Client: What is the target, and where does the binder sit on it?

Consultant: The target is a phage tail lysozyme domain-containing protein from an Alphaproteobacteria bacterium, possibly just one domain of it. The site spans helices and neighbouring loops, with many arginines around a patch of aromatic and nonpolar side chains.

Client: Here is the target sequence: MLPPYWHFEQHHIKAIVDTAYEESGFRPCVKSRDGSVGLWQWRGSRRVYLHWRANTPATTCVSAESQVRFMIDELLTRREASAFFAARDYHTARSIFVRGFEVRRADLIRRAGL

The starting binder is this antibody Fv: VH: EVKLHQSGAELVNPGASVKISCKAPGYTFTDHYIEWVKQRPGHGLEWIGEIDIEDGNTNYNEKFKDKATFTADTSSNTAYMQLSSLTSDDSAVYYCAKGPHRYWGQGTTVTVSS VL: DIELTQSPSSMYASLGERVTITCKASQDVWYYFNWFQQKPGKSPKTLIYHASFLQDGVPSRFSGSGSGQDYSLIISSLEFEDMGIYYCLQHLDDDKTFGGGTKLELK

A model of the two together, with the target as the first chain:
Amino acid sequence: MLPPYWHFEQHHIKAIVDTAYEESGFRPCVKSRDGSVGLWQWRGSRRVYLHWRANTPATTCVSAESQVRFMIDELLTRREASAFFAARDYHTARSIFVRGFEVRRADLIRRAGL
Amino acid sequence: EVKLHQSGAELVNPGASVKISCKAPGYTFTDHYIEWVKQRPGHGLEWIGEIDIEDGNTNYNEKFKDKATFTADTSSNTAYMQLSSLTSDDSAVYYCAKGPHRYWGQGTTVTVSS
Amino acid sequence: DIELTQSPSSMYASLGERVTITCKASQDVWYYFNWFQQKPGKSPKTLIYHASFLQDGVPSRFSGSGSGQDYSLIISSLEFEDMGIYYCLQHLDDDKTFGGGTKLELK
């Protein structure tokens, strides 16, 4: 059963932050050639819902704060959420985060050793 | 209500090409994608791909990447799909959609004659 | 590819009956899930988007529920105009797929 509250340990935060660094160089307004935007490189339907949740025009960079909130909202809807928070070390947390969050990025998975 | 208007029915010869238009009556604030869907009896609905009208970025379903080509005219809010090297398998109704998949065009019937 | 198994493929129901149509995805699709109605000769009409949001102009007897891999469309009290074919769609990333459809007919 999931706990009534979620909190991040340092290895969870590091996994999330390192993924943002790998995806975007920690630049909230970056747009890649494939149309992916922001810290965790959303595109397609997920990009539309990022902007919708942030009440931000599709041509405008979503604030870093709103991107973090959206990332957390997505993480909490995943089936792997309990496994992510139960992970006891960085590598396990990073593996769960990357695979469930960035499925289309096979080169990122390979580079991260996952 | 958002309504998408598509070009009319096409009767074409095998091996020819056809170009279908889809006019959106203005952007959804958070979504600049136009998506394309194929429907024929016995094969259900198939997502062909999408185009971002503002910057021309495209994503194709791998099955259709050598069949369909998307373009757009940002000033008129019009997306185009060209289907090439037509065969009888390309006879179908083609829809555009937006939102994602919240608003649909009326459909364009393509009939490939022998 | 994410496959959708939509059930049932067809059904008969009486006016006023509660109707449930289900769709199961082969993997978690994070609420990126829509339901459509299509009548003969017409384009699809969106009923539900993002798993549970009612599209503007759709009667409140329609509702959607579900999470993860399992989603449902519910018609609380069937009306004559509800006859047609119903489809589900998952649209998580570029791997977008439709269910096979459910033909709903009056008993």

How should I read the results?

Consultant: Both the structures and the binding changes are a computational model's predictions, not measurements. Each variant is compared with the template, the best design so far. Numbering is sequential along each chain. Binder residues carry VH or VL, and all others are the target's.

Client: VL Tyr31, in CDR-L1, rests against Thr77. After VL Y31R, is the target bound more or less tightly?

Consultant: More tightly, the model suggests, so this becomes the template. The arginine still meets Thr77, while VL Tyr49 gains contact with Trp52 and VL His91 with target Tyr49. The benefit may be indirect, since the local contact doesn't explain it.

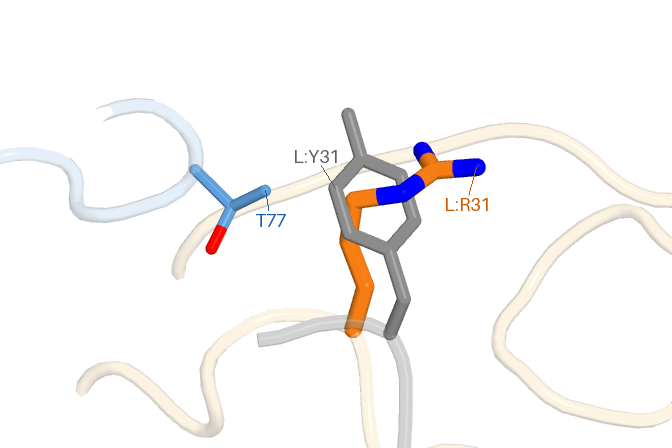
VL Y31R beside Thr77, with the old side chain gray, the new one orange and the target's residues blue. Here and below, any dashes link polar atoms that lie close in one sampled model; some don't hold up in repeat predictions, and the text doesn't count them.

Client: VH Gly99, in CDR-H3, just grazes Val48. Would you class binding after VH G99L as increased, decreased or unchanged?

Consultant: Decreased, in the prediction. Leucine finds no lasting partner, and VH Asn57 loses Asp34, although VL Asp94 adds contact with Arg43. A bulky residue may disturb a loop shape that glycine allows.

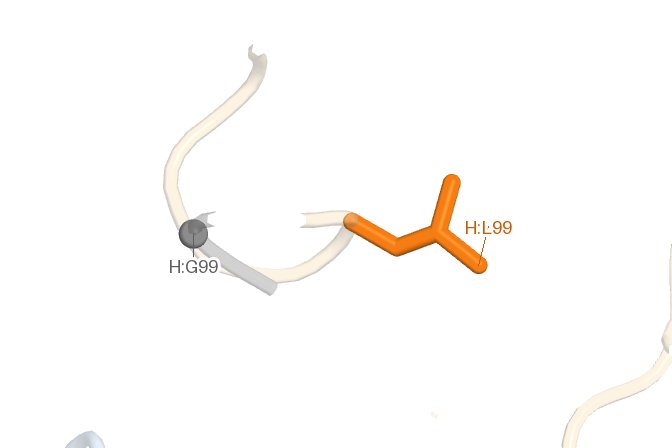
VH G99L, with the old binder laid onto the new pose and no target residue near enough to draw.

Client: VH Asp52, in CDR-H2, forms salt bridges with Lys31 and Arg47. VH Pro100, in CDR-H3, lies against Ser45, Val48 and Tyr49. What is your verdict on VH D52R/P100T: help, hindrance or neither?

Consultant: A large predicted hindrance. The model cannot place the binder reliably, so there are no new contacts to read. Arginine facing positive side chains could be repelled, but losing the rigid proline may also matter.

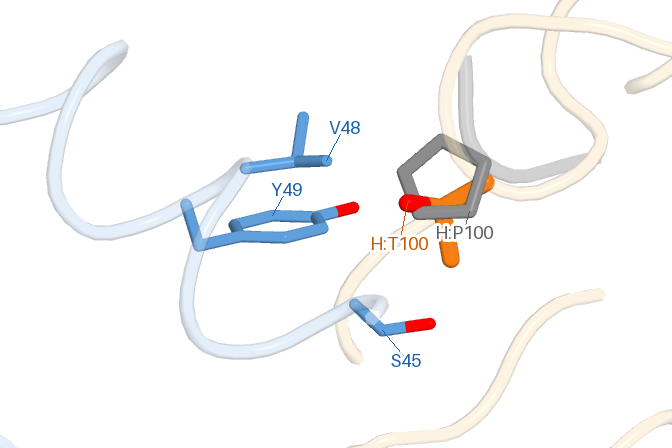
VH P100T laid onto the earlier design's pose, near Ser45, Val48 and Tyr49.

Client: VH D55E/P100K replaces that same proline and VH Asp55, a CDR-H2 residue paired with Lys31. Does binding drop?

Consultant: Yes, predicted binding drops steeply, and no dependable pose emerges. Glutamate keeps the negative charge, so I suspect the lysine, which brings positive charge to a largely nonpolar patch. Neither substitution is tested alone, though.

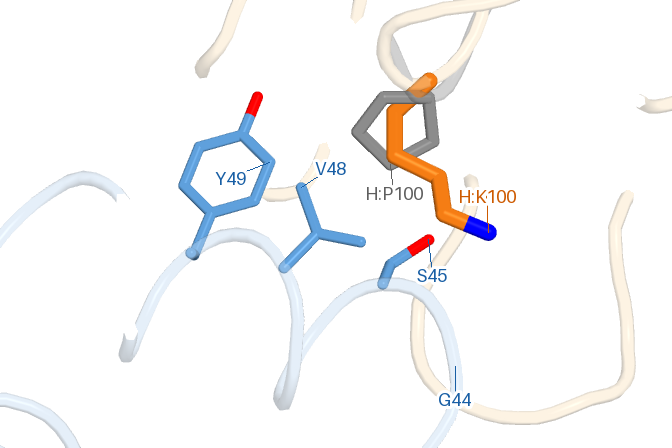
VH P100K with Gly44, Ser45, Val48 and Tyr49.

Client: Framework residue VL Tyr49 touches Trp52, and VL His50, in CDR-L2, touches target Tyr49. Does VL Y49L/H50P strengthen or weaken the complex?

Consultant: It weakens the modelled complex. Both replacements keep those partners, but VL Lys96 loses a hydrogen bond to Ser45. Flat rings may suit this aromatic surface better, or proline may distort the loop.

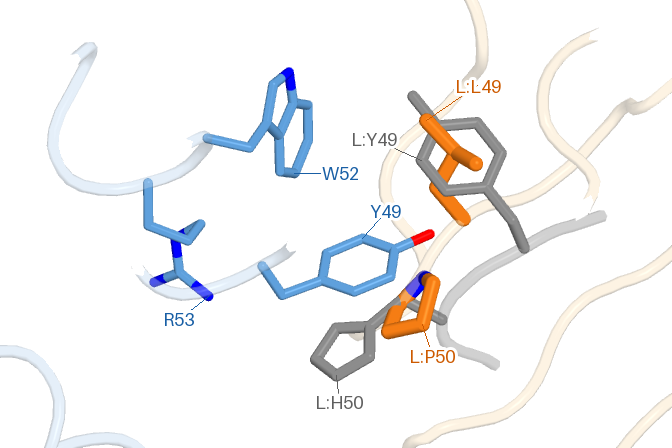
VL Y49L/H50P with the target's Tyr49, Trp52 and Arg53.

Client: VL Trp30, in CDR-L1, nestles among Arg46, Glu74, Arg78, Gly100 and Phe101. After VL W30R, is binding tighter or looser?

Consultant: Far looser, by prediction, with the binder's placement left uncertain. Arginine probably cannot replace the broad ring's packing, and it adds positive charge near the target's own arginines.

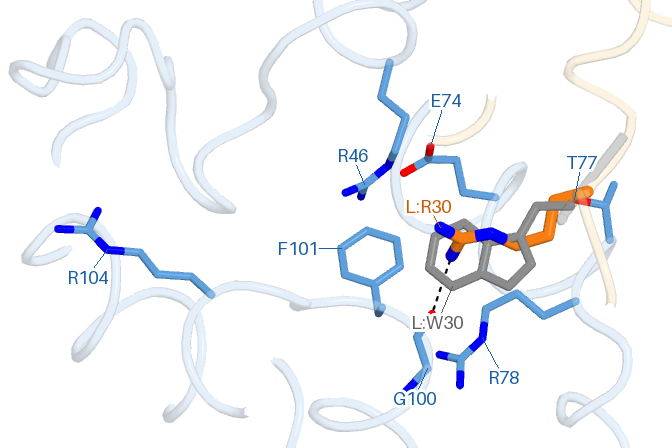
VL W30R among Arg46, Glu74, Thr77, Arg78, Gly100, Phe101 and Arg104.

Client: VH Phe29, in CDR-H1, covers Asn55, Thr56 and Pro57 and makes a backbone hydrogen bond with Ala58. How do you classify VH F29L/G99S, which also replaces the glycine near Val48?

Consultant: Computed binding is greatly decreased. Leucine keeps only Pro57 and the backbone bond, while serine brushes Ser45 and Val48. VH Tyr33 loses its hydrogen bond to Gly44, VH Pro100 loses Val48, and VH His32 loses Thr59. Reduced aromatic packing and a shifted CDR-H3 could both contribute.

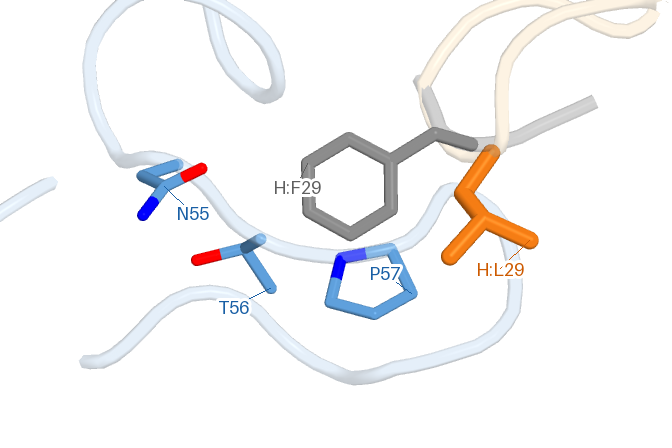
VH F29L with Asn55, Thr56 and Pro57.

Client: VH Asp55 has its salt bridge to Lys31, and VL Asp94, in CDR-L3, has one to Arg43. Is VH D55Y/VL D94G a help or a hindrance?

Consultant: Neither, really, in the model, so the template stays. Tyrosine leans on Lys31, while glycine has no steady partner. Both bridges go, along with some contacts elsewhere, but VL Asp93 forms a new bridge to Arg46, which may compensate.

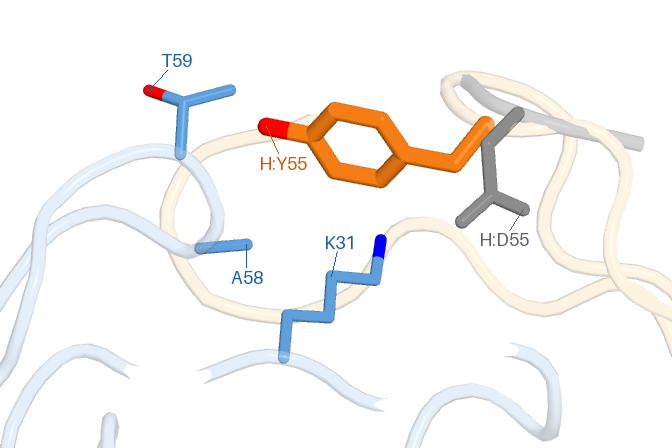
VH D55Y with Lys31, Ala58 and Thr59.

Client: Judge VL W30F, at the tryptophan lying between Arg46, Glu74, Arg78, Gly100 and Phe101. Does binding drop?

Consultant: Yes, it is predicted to drop sharply, and the pose is unreliable. Taken with the arginine result, this suggests that the position needs tryptophan's particular size and shape, beyond simply an aromatic ring.

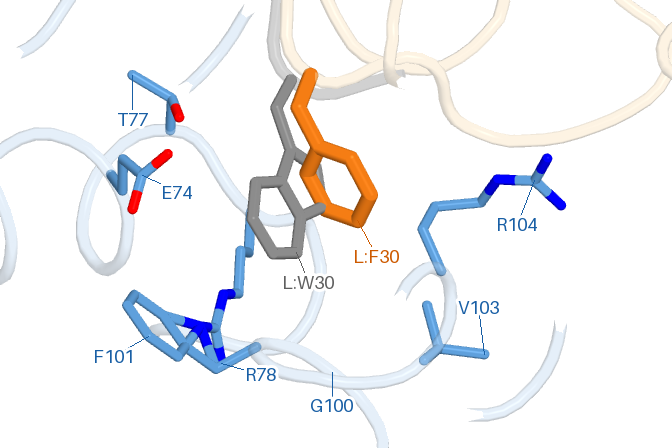
VL W30F among Glu74, Thr77, Arg78, Gly100, Phe101, Val103 and Arg104.

Client: VL His91, in CDR-L3, hydrogen-bonds to Ser45 through both backbone and side chain, and touches target Tyr49. Does VL H91D strengthen or weaken the complex?

Consultant: It strengthens the predicted complex and joins VL Y31R in the template. Aspartate keeps a hydrogen bond to Ser45, and VL Tyr49 now reaches target Tyr49. Several contacts disappear, including VH Asp31 with Val48 and VH Asn57 with Arg33, so contacts alone don't explain the gain. Negative charge may suit the arginine-rich surroundings.

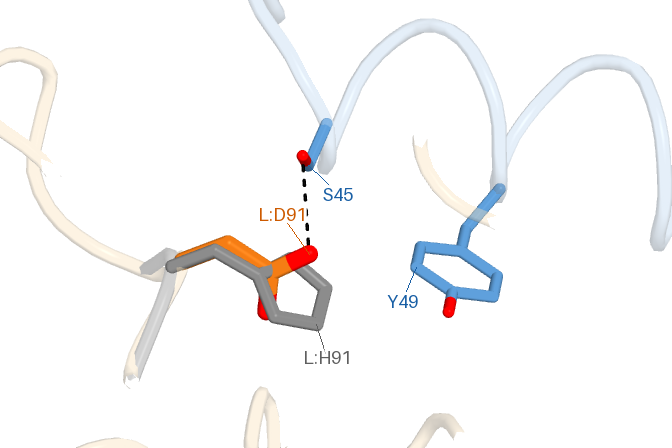
VL H91D with the target's Ser45 and Tyr49.

Client: VH Asp52 now pairs with Arg47, and VL Asp93, in CDR-L3, with Arg104. After VH D52K/VL D93Y, is the target held more or less tightly?

Consultant: Much less tightly, the model suggests, and it settles on no convincing arrangement. Both variants with a positive residue at VH 52 fare badly, which fits charge repulsion, although each carries another substitution.

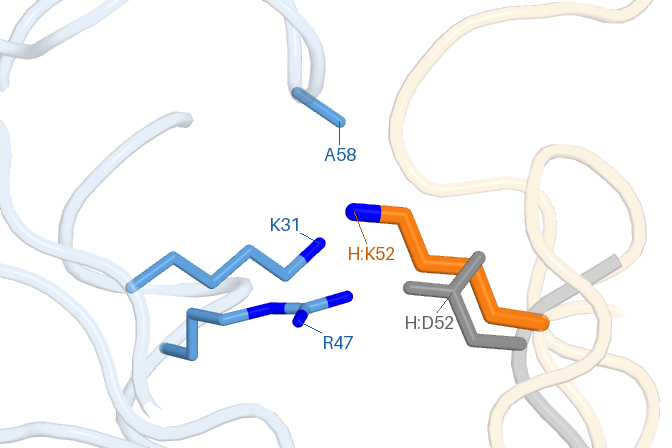
VH D52K laid onto the earlier design's pose, near Lys31, Arg47 and Ala58.

Client: VH His101, in CDR-H3, sits against Trp52. With VH H101E, is binding increased, decreased or unchanged?

Consultant: Greatly decreased, as computed. Glutamate still touches Trp52, and new contacts include a salt bridge from VH Glu54 to Lys31. However, VL Phe53 loses Trp52, while Ser45 loses its contact with VH Pro100 and its hydrogen bond with VL Asp91. An acid beside the aromatic patch may unsettle its neighbours.

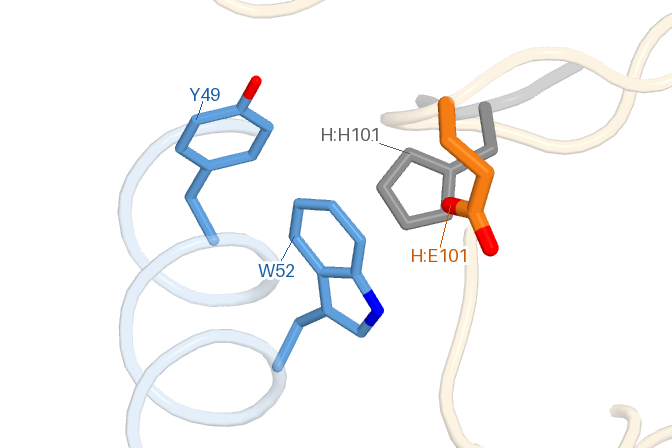
VH H101E with the target's Tyr49 and Trp52.

Client: VH His32, in CDR-H1, currently touches Val48, and VL Phe53, in CDR-L2, touches Trp52. What is your verdict on VH H32N/VL F53Y?

Consultant: A help to predicted binding, and both enter the template. Asparagine meets Ala58, and tyrosine stays on Trp52. VH Asp31 regains Val48, VH Asp52 regains Lys31, and VH Asn57 bonds to the Arg33 backbone again, although VH Pro100 leaves Ser45 and VH His101 leaves Trp52. The VH loops may sit better overall, but neither substitution can be credited alone.

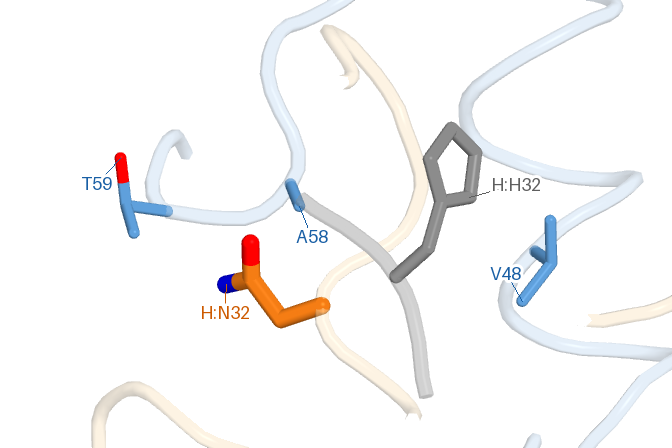
VH H32N with Val48, Ala58 and Thr59.

Client: Judge VH D55P, which replaces an aspartate bridging to Lys31. Does binding drop?

Consultant: Yes, modelled binding drops. Proline only skims Lys31 and Arg33. VH Asp52 also loses its bridge to Lys31, and VL Trp30 loses Phe101. Since the variant with tyrosine here holds level, the cause may be proline's backbone constraint more than the missing charge.

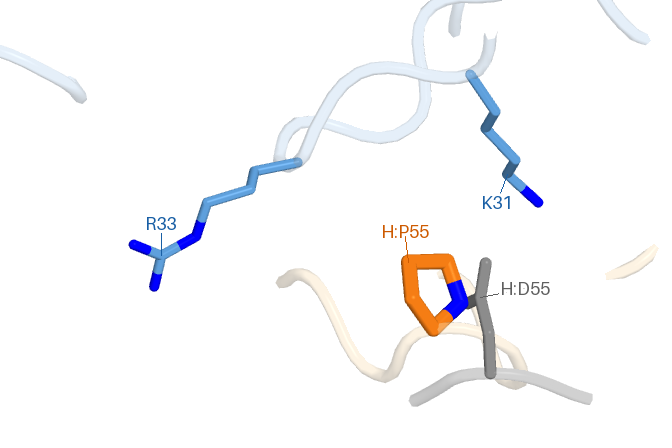
VH D55P with Lys31 and Arg33.

Client: VL Leu92, in CDR-L3, makes only glancing contact with Arg46. Does VL L92I strengthen or weaken the complex?

Consultant: It is predicted to do neither, so leucine stays. Isoleucine touches Arg46 just as lightly, and such a marginal contact probably cares little about where the side chain branches.

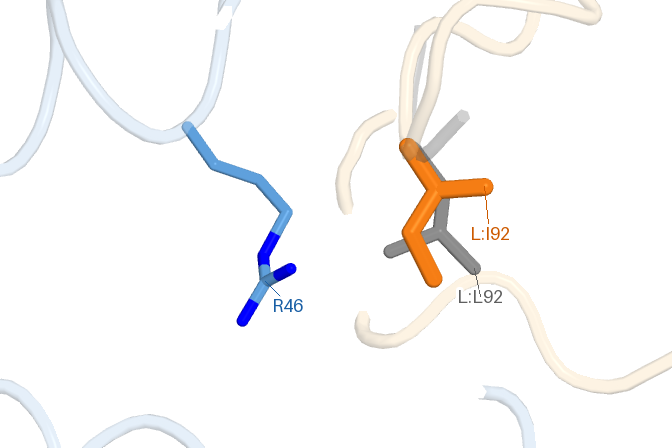
VL L92I beside Arg46.

Client: VH Asn32 rests on Ala58. After VH N32S, is binding tighter or looser?

Consultant: Apparently neither; computed binding looks unchanged, and asparagine stays. Serine and VH Tyr33 each gain a hydrogen bond to Arg47, perhaps offsetting the lost Ala58 contact.

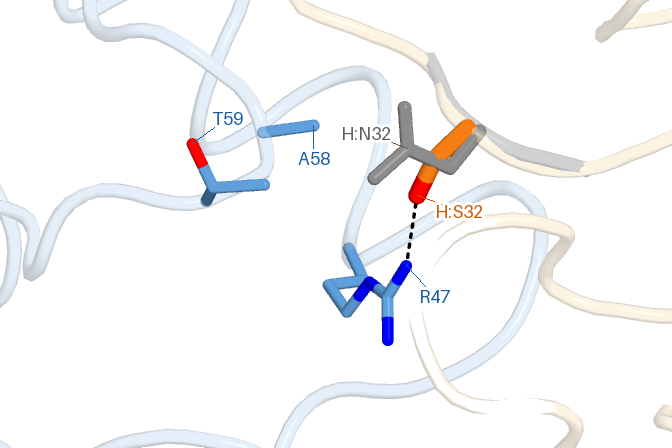
VH N32S with Arg47, Ala58 and Thr59.

Client: Which design comes out best overall?

Consultant: The one carrying VH H32N and VL Y31R/F53Y/H91D. It is predicted to bind far better than the starting Fv, with a confidently modelled interface.

Its sequence is: VH: EVKLHQSGAELVNPGASVKISCKAPGYTFTDNYIEWVKQRPGHGLEWIGEIDIEDGNTNYNEKFKDKATFTADTSSNTAYMQLSSLTSDDSAVYYCAKGPHRYWGQGTTVTVSS VL: DIELTQSPSSMYASLGERVTITCKASQDVWRYFNWFQQKPGKSPKTLIYHASYLQDGVPSRFSGSGSGQDYSLIISSLEFEDMGIYYCLQDLDDDKTFGGGTKLELK

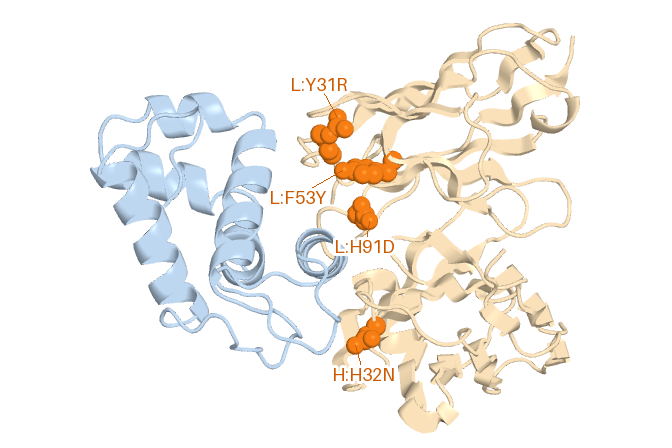
The whole final complex, with the target pale blue, the binder pale orange and the side chains that differ from the start as orange spheres.

Client: So what does this target want from a binder?

Consultant: The predictions favor aromatic packing, most clearly tryptophan at VL 30 against Glu74, Arg78 and Phe101. They also support phenylalanine at VH 29 by Pro57, and rings at VL 49, 50 and 53 around the target's Tyr49 and Trp52, though that evidence comes from paired substitutions. VH Tyr33 and VL Tyr32 add packing and hydrogen bonds, but are never varied.

They favor acids in particular places: VL 91 at Ser45, and VH 52 facing Lys31 and Arg47. Arginine is preferred to tyrosine at VL 31. There is some latitude at VH 32, where asparagine and serine do equally well, and at VL 92. The acids at VH 55 and VL 94 appear replaceable, at least by tyrosine and glycine together.

In CDR-H3, the predictions favor keeping VH Gly99, VH Pro100 and VH His101. They argue against positive charge at VH 52 or VH 100 and proline at VL 50, each seen only in a pair, and against proline at VH 55. They also disfavor glutamate at VH 101: even on this arginine-rich target, an added acid seems to need a suitable polar partner.